A methionine on a helix of destrin, an actin-depolymerizing protein, lay at the centre of the site examined here, with aliphatic side chains and lysines around it and acidic residues farther out. The binder was an 87-residue helical minibinder. All structures and binding effects described here were predicted by computation, and none was measured.

Target sequence: MASGVQVADEVCRIFYDMKVRKCSTPEEIKKRKKAVIFCLSADKKCIVVEEGKEILVGDVGATITDPFKHFVGMLPEKDCRYALYDASFETKESRKEELMFFLWAPEQAPLKSKMIYASSKDAIKKKFPGIKHEYQANGPEDLNRTCIAEKLGGSLIVAFEGSPV

Starting binder sequence: GRRKRRRAKRESDRLIRVIQRRLASGLYTDEEEETLRFFVAFLRKHGALLESPDEHEAEVAYEVVRYVFKDFRKYLRELRRLAAARQ

The two are predicted to dock like this:
Amino acid sequence: MASGVQVADEVCRIFYDMKVRKCSTPEEIKKRKKAVIFCLSADKKCIVVEEGKEILVGDVGATITDPFKHFVGMLPEKDCRYALYDASFETKESRKEELMFFLWAPEQAPLKSKMIYASSKDAIKKKFPGIKHEYQANGPEDLNRTCIAEKLGGSLIVAFEGSPV
Amino acid sequence: GRRKRRRAKRESDRLIRVIQRRLASGLYTDEEEETLRFFVAFLRKHGALLESPDEHEAEVAYEVVRYVFKDFRKYLRELRRLAAARQ
């Protein structure tokens, strides 16, 4: 399409596993990804999984109290990233879990990085069929609970990740 | 829509001309020139996509170009300031 940057097969596989939620045993569910971060490969030609930058469902409520805050803490101050985050939120009528696709493009990122990530976003998103939410953050001020709740459903959202908004 | 995309195309073409004049000036470092050449290639590619008959493709190109215009204009102003200071 508009970008020459490729998406690694592993990125597509992770999206599929997070979206379809095939896990059926408690042990399998604990290993399901809650959040994962993707970055450019060293040669700038491919989007790959960033090693060590994930949250598992089993971590939430055990080693990680606030998964969204932890997710934000994994994002670098001076470079761009893509991410998938499986947001848990509530309306007055129901509890929902929906995948969000993030572009993190902070002001202090190198100009070339911002250009590559911005121009590649649509091609990457096309590898994520059925995703409902896309969010671009340009600084920490864009990554608070109020901003995310607004994106997920505005005034209809009463709780995000178990806490009132 | 189509009107916004035409304005973006005109601004992209104007920026390309500005950048090419600056590259011809010889006032910039090798690293600065590499970045400017990268941006010309970027604007040419996305400028062509702004005129795509595929509405989705054209709109995606518009969002990309609009996102970077402000940062790029800021970068060009900073480069001019730095070049002037080196004289």
């Amino acid at each position: 399409m508009a970008s020459g940057v490729q998406v690694a097969d592993e990125v597509c596989r992770i999206f599929y596993d997070m979206k379809v939620r095939k896990c059926s045993t408690p042990e399998e569910i604990k290993k399901r990804k809650k959040a994962v971060i993707f970055c450019l490969s060293a040669d700038k030609k491919c989007i790959v999984v960033e090693e060590g930058k994930e949250i598992l469902v089993g971590d939430v409520g055990a080693t990680i109290t606030d998964p969204f805050k932890h997710f934000v803490g994994m994002l670098p101050e001076k470079d761009c990233r893509y991410a998938l985050y499986d947001a848990s939120f509530e309306t007055k009528e129901s509890r929902k879990e929906e995948l969000m696709f993030f572009l993190w493009a902070p002001e202090q990122a190198p100009l070339k990085s911002k250009m590559i990530y911005a121009s590649s976003k649509d091609a990457i998103k096309k590898k994520f069929p059925g995703i409902k939410h896309e969010y671009q953050a340009n600084g920490p001020e864009d990554l608070n609970r109020t901003c995310i709740a607004e994106k997920l459903g505005g005034s209809l959202i009463v709780a995000f990740e178990g806490s009132p908004v | 829509g189509r009107r916004k995309r035409r304005r973006a195309k005109r601004e992209s073409d104007r920026l390309i001309r500005v950048i090419q004049r600056r590259l011809a000036s010889g006032l910039y470092t090798d690293e600065e020139e590499e970045t400017l050449r990268f941006f010309v290639a970027f604007l040419r590619k996305h400028g062509a996509l702004l005129e795509s008959p595929d509405e989705h493709e054209a709109e995606v190109a518009y969002e990309v170009v609009r996102y970077v215009f402000k940062d790029f204009r800021k970068y060009l102003r900073e480069l001019r300031r730095l070049a002037a200071a080196r004289q």

In the starting model, binder helix 2 set F38, F39 and F42 against target M115, with F38 also reaching target K112 and I116. Binder helix 3 ran across the site, from H56 and V60 at target D122, through V64, Y67 and V68, to F72 and Y75 at target L111. Binder D71 and K74 formed salt bridges with target K114 and E107, respectively. Each round made one swap in the parent, meaning the best design up to that point.

## Round 1: Y75A

As far as binding destrin went, Y75A was predicted to be neutral. The tyrosine on binder helix 3 had rested against target L111, which alanine hardly reached, and the salt bridge from binder K74 to target E107 also disappeared. Neither contact seemed essential in this setting. The starting design remained the parent.

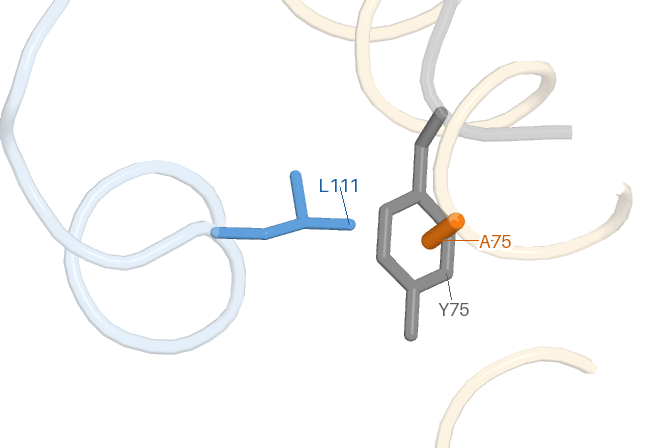
Y75A beside target L111, with the old side chain in gray, the new one in orange and the target residue in blue. Each close-up shows one of several predicted models, with close polar atoms joined by dashes; only those that persist from model to model count as bonds in the text.

## Round 2: F39T

With F39T adopted, destrin was expected to be held more tightly. Both phenylalanine and threonine at this helix 2 position lay against target M115, so the contacts alone did not explain the gain. A smaller side chain may have fitted more easily beside the binder rings already gathered around the methionine. F39T was carried forward.

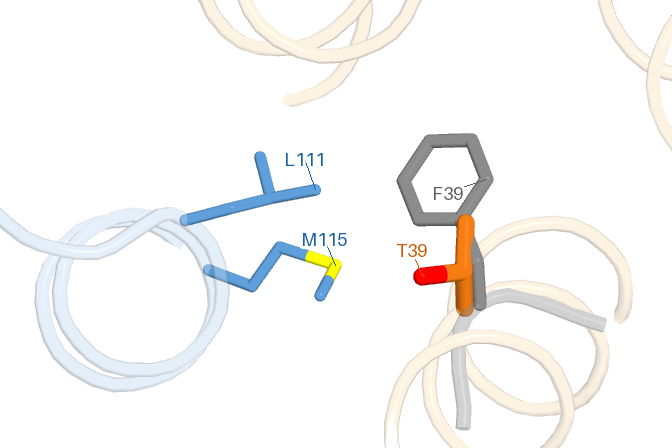
F39T shown with target L111 and M115.

## Round 3: Y67W

Given Y67W, the variant was expected to roughly equal the parent in binding destrin. Tryptophan on helix 3 kept the tyrosine's contacts with target K114 and A118 and extended to A105. Elsewhere, binder K45 gained hydrogen bonds to the backbone of target A2 and S3. The broader interface brought no evident advantage, and the swap was not kept.

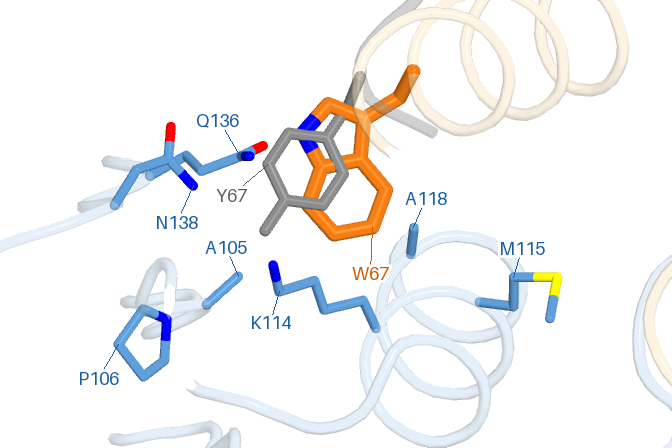
Y67W among target A105, P106, K114, M115, A118, Q136 and N138.

## Round 4: Y75L

Y75L appeared to impair predicted binding. Leucine met target L111 just as tyrosine had, leaving no missing contact to account for the decline. Because alanine had been tolerated here in the starting design, a simple need for a large or aromatic side chain was unlikely. The parent retained Y75.

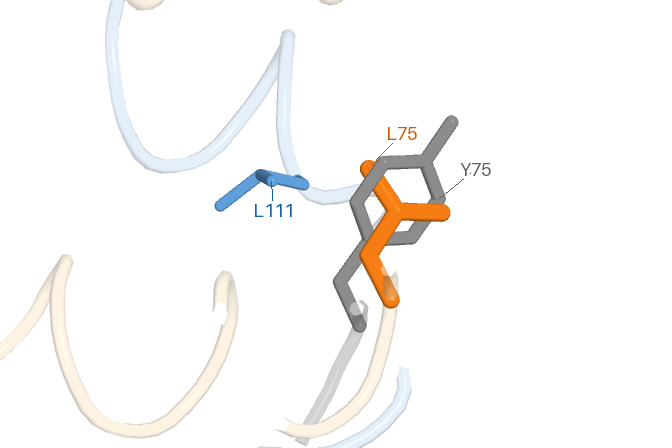
Y75L next to target L111.

## Round 5: V68I

For binding to destrin, V68I was computed to be neutral. Valine on helix 3 contacted target M115, and the longer isoleucine touched target K114 as well. The position evidently had room for another carbon in a branched hydrophobic side chain, but gained little from it. Valine stayed.

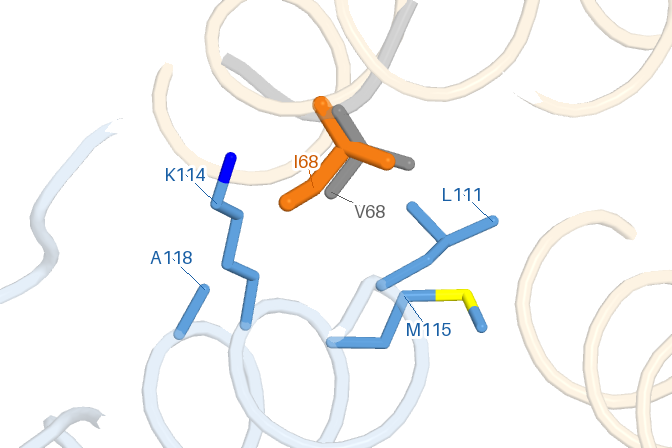
V68I with target L111, K114, M115 and A118.

## Round 6: K45N

As far as modelled binding was concerned, K45N made little difference. The lysine on helix 2 only grazed target M1 and A2, whereas asparagine settled against M1. Chain ends are often mobile, which may be why closer contact with the target's amino terminus counted for little. The parent was unchanged.

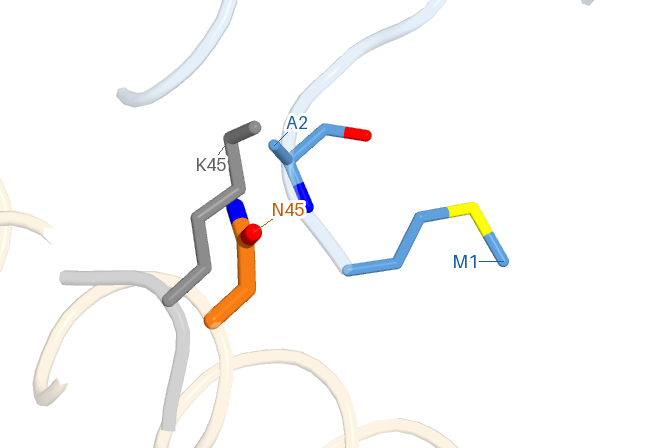
K45N near target M1 and A2.

## Round 7: F42N

With F42N in place, destrin was predicted to be held far more weakly. The phenylalanine on helix 2 had lain against target M115, while asparagine made only glancing contact with M115 and S119. Aromatic rings pair well with the polarizable side chain of methionine, and a short polar amide probably could not replace that surface. The swap was rejected.

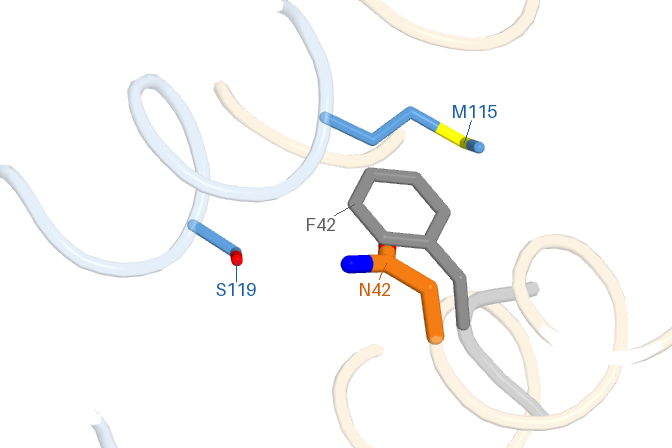
F42N facing target M115 and S119.

## Round 8: E34W

Given E34W, the variant was expected to fall far short of the parent in binding. Glutamate on helix 2 had formed a salt bridge with target K112. Tryptophan still leaned on that lysine but offered it no opposite charge, suggesting that charge pairing mattered more here than nonpolar surface, although the bulk of the indole may also have contributed. Binder E34 was retained.

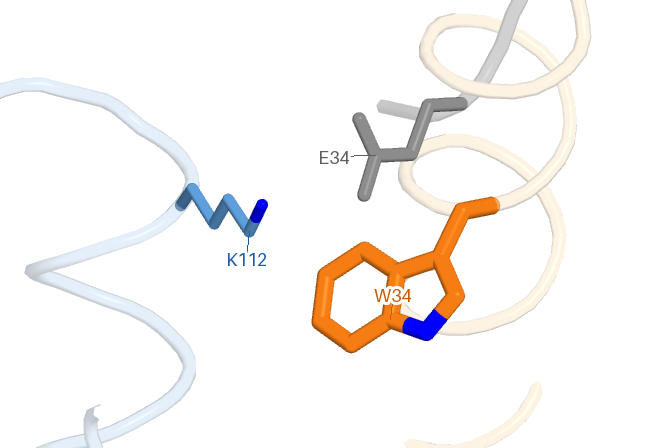
E34W alongside target K112.

## Round 9: F72V

F72V appeared to improve binding in the prediction. Valine on helix 3 preserved the contact that phenylalanine had made with target L111. With the partner unchanged, the cause was uncertain, though a compact aliphatic group may have sat more comfortably against the leucine than a broad ring. F72V joined F39T in the new parent.

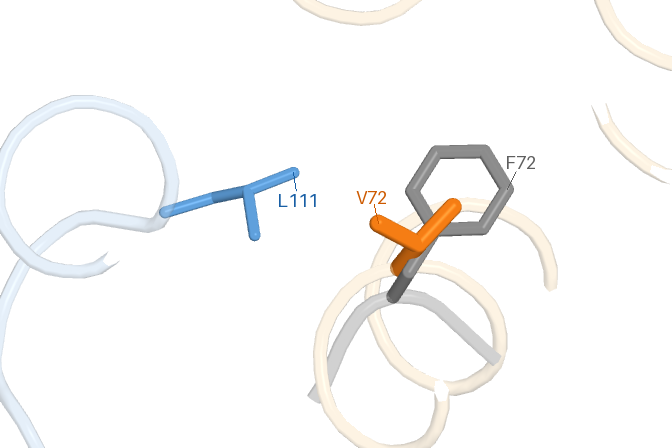
F72V opposite target L111.

## Round 10: F42Y

For predicted binding to destrin, F42Y was neutral. Tyrosine kept the ring contacts that phenylalanine made with target M115 and S119 in this parent and added a hydrogen bond to the M115 backbone, while binder V64 lost contact with target A118. Set beside the asparagine result, this suggested that the ring was the important feature and that an attached hydroxyl was tolerated. Phenylalanine remained.

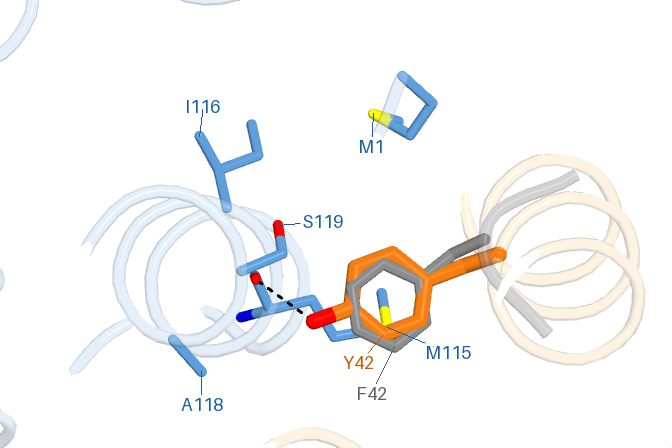
F42Y surrounded by target M1, M115, I116, A118 and S119.

## Round 11: T35W

As far as binding destrin went, T35W was computed to be detrimental. Threonine on helix 2 had only brushed target L111, and tryptophan made fuller contact with it. At the same time, binder D71 exchanged its packing against target K114 for contact with L111. The indole may have disturbed its neighbours at a cost greater than its own contribution. The swap was discarded.

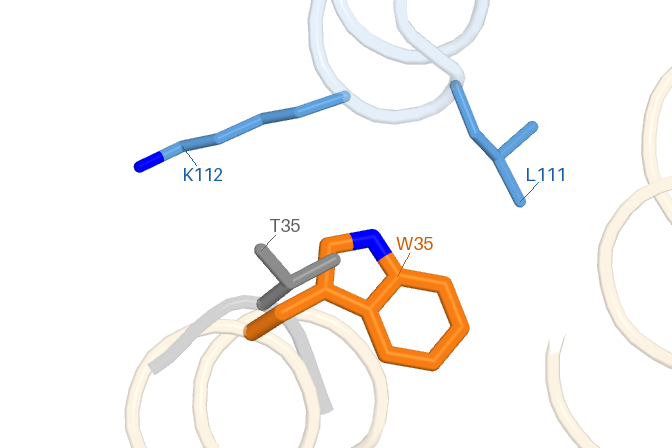
T35W with target L111 and K112.

## Round 12: H56E

With H56E introduced, destrin was expected to be held about as tightly as before. In this parent the histidine on helix 3 scarcely reached target D122, and glutamate found no lasting partner on the target. Binder Y67 also lost contact with target A118. An acid would not be drawn toward D122, but there was apparently little interaction there to lose. Histidine was kept.

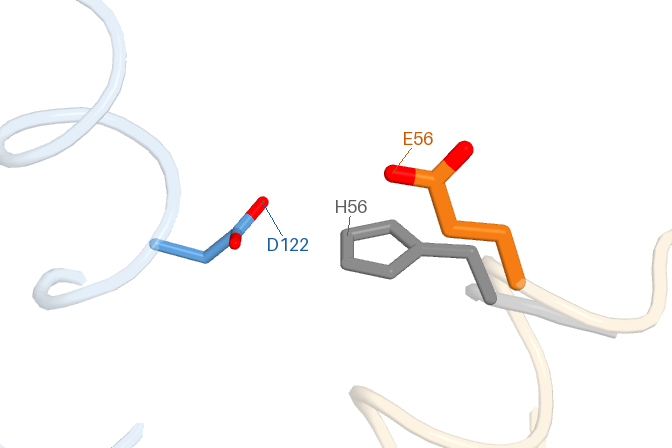
H56E shown with target D122.

## Round 13: V64W

Given V64W, the variant was expected to bind less well than the parent. Valine on helix 3 had sat against the small target residues A118 and S119. Tryptophan instead contacted target L103, A118 and Q136, and the binder shifted on the site.

In the new pose, binder F42 reached target A118, and binder Y67 hydrogen-bonded to the backbone of target A105 and E107. However, binder V60, Y67 and V68 came away from target D122, A118 and M115, respectively. The indole probably needed more room than the original arrangement allowed, and it was not carried forward.

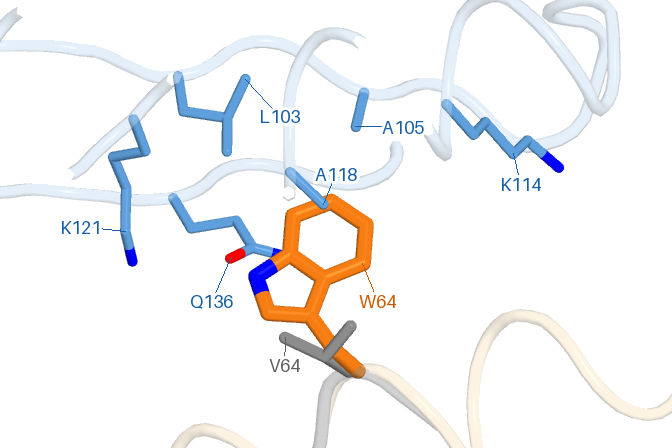
V64W, with the old binder laid onto the new pose, among target L103, A105, K114, A118, K121 and Q136.

## Round 14: H56R

H56R appeared to have no appreciable effect on modelled binding. Arginine turned the histidine's marginal contact with target D122 into a salt bridge. An ion pair at the edge of an interface competes with water and can yield little, which would fit the similar outcomes for histidine, glutamate and arginine here. The parent again kept H56.

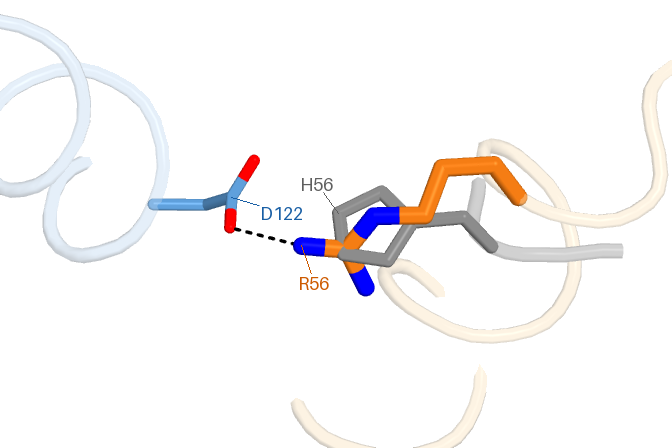
H56R beside target D122.

## Round 15: F42D

For binding to destrin, F42D was predicted to be detrimental. Aspartate stayed in contact with target M115 but no longer met S119, and it put a charge where a ring had covered the methionine. This agreed with a preference for an aromatic side chain, although the contacts did not clearly show why the penalty was milder than that of asparagine in an earlier parent. The swap was set aside.

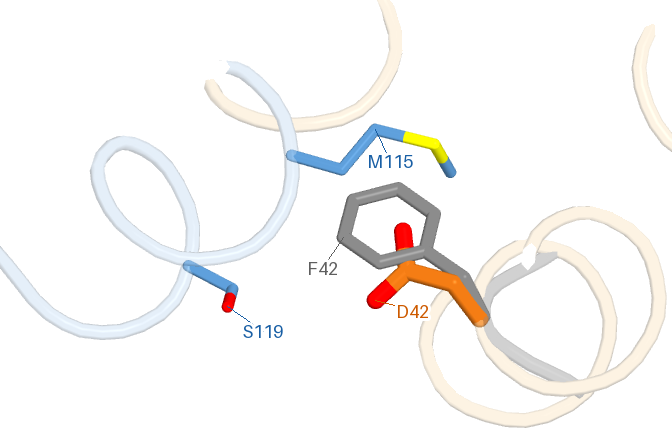
F42D with target M115 and S119.

## Round 16: F38H

As far as computed binding was concerned, F38H was unfavorable. Phenylalanine on helix 2 had spanned target K112, M115 and I116, whereas histidine kept only K112. The smaller, more polar ring seemed a poor cover for the hydrophobic patch formed by the methionine and isoleucine. Binder F38 stayed in place.

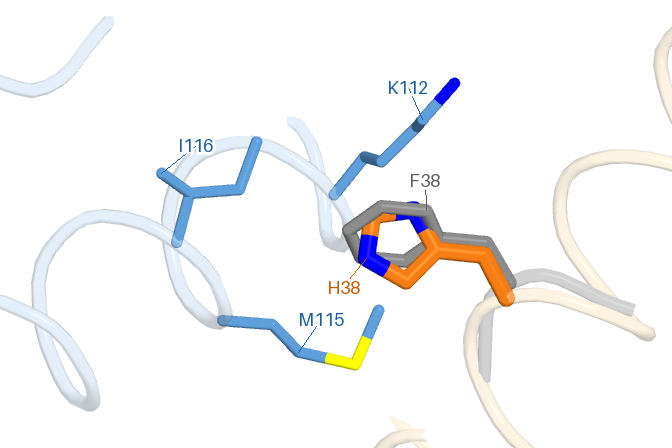
F38H facing target K112, M115 and I116.

## Round 17: D71E

With D71E adopted, destrin was predicted to be held more tightly. Both acids on helix 3 rested against target K114 and formed a salt bridge with it, and both lay near the like charge of target E107. The contacts therefore did not distinguish them, but the extra methylene of glutamate may have allowed a better approach to the lysine. D71E was carried forward.

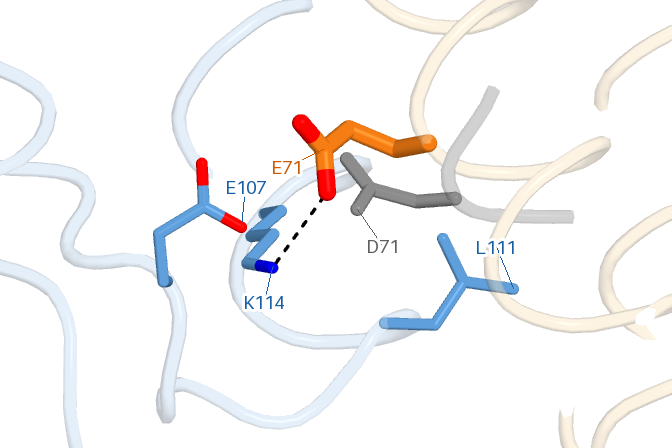
D71E among target E107, L111 and K114.

## The resulting design and the preferences of the site

The best design combined F39T, F72V and D71E. It was predicted to bind far better than the starting design, and its interface was modelled with confidence.

Final binder sequence: GRRKRRRAKRESDRLIRVIQRRLASGLYTDEEEETLRFTVAFLRKHGALLESPDEHEAEVAYEVVRYVFKEVRKYLRELRRLAAARQ

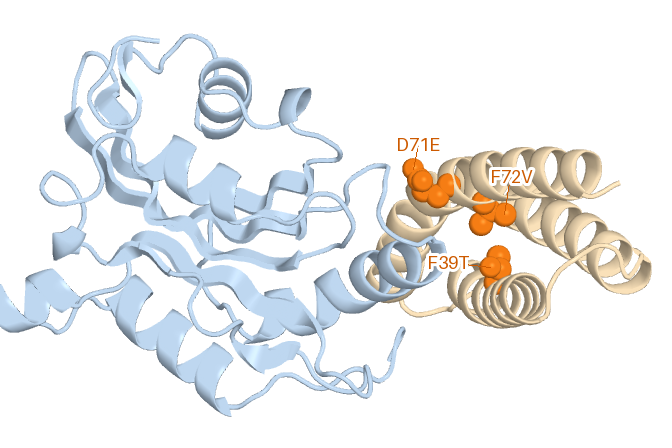
The whole final complex, with destrin in pale blue, the binder in pale orange and the side chains that differ from the start as orange spheres.

The predictions favored a binder that covered target M115 with aromatic rings and paired acids with the flanking lysines. At binder position 38, phenylalanine reached target M115 and I116, and at position 42 either phenylalanine or tyrosine served. Glutamate was preferred at binder position 34, opposite target K112, and at position 71, opposite target K114. Around these anchors, compact side chains fared better than large rings: threonine at 35 and 39, and valine at 64 and 72. Position 68 accepted valine or isoleucine, and position 67 tyrosine or tryptophan, while closer contacts from positions 45 and 56 added little.

The predictions disfavored small polar or charged replacements for the rings at binder positions 38 and 42, and tryptophan at 34, 35 or 64, with the heaviest penalties for F42N and E34W. Leucine at 75 was also disfavored, for no evident reason. None of the favorable swaps gave its residue a new partner on destrin, which suggested that the fit of existing contacts mattered more at this site than their extension.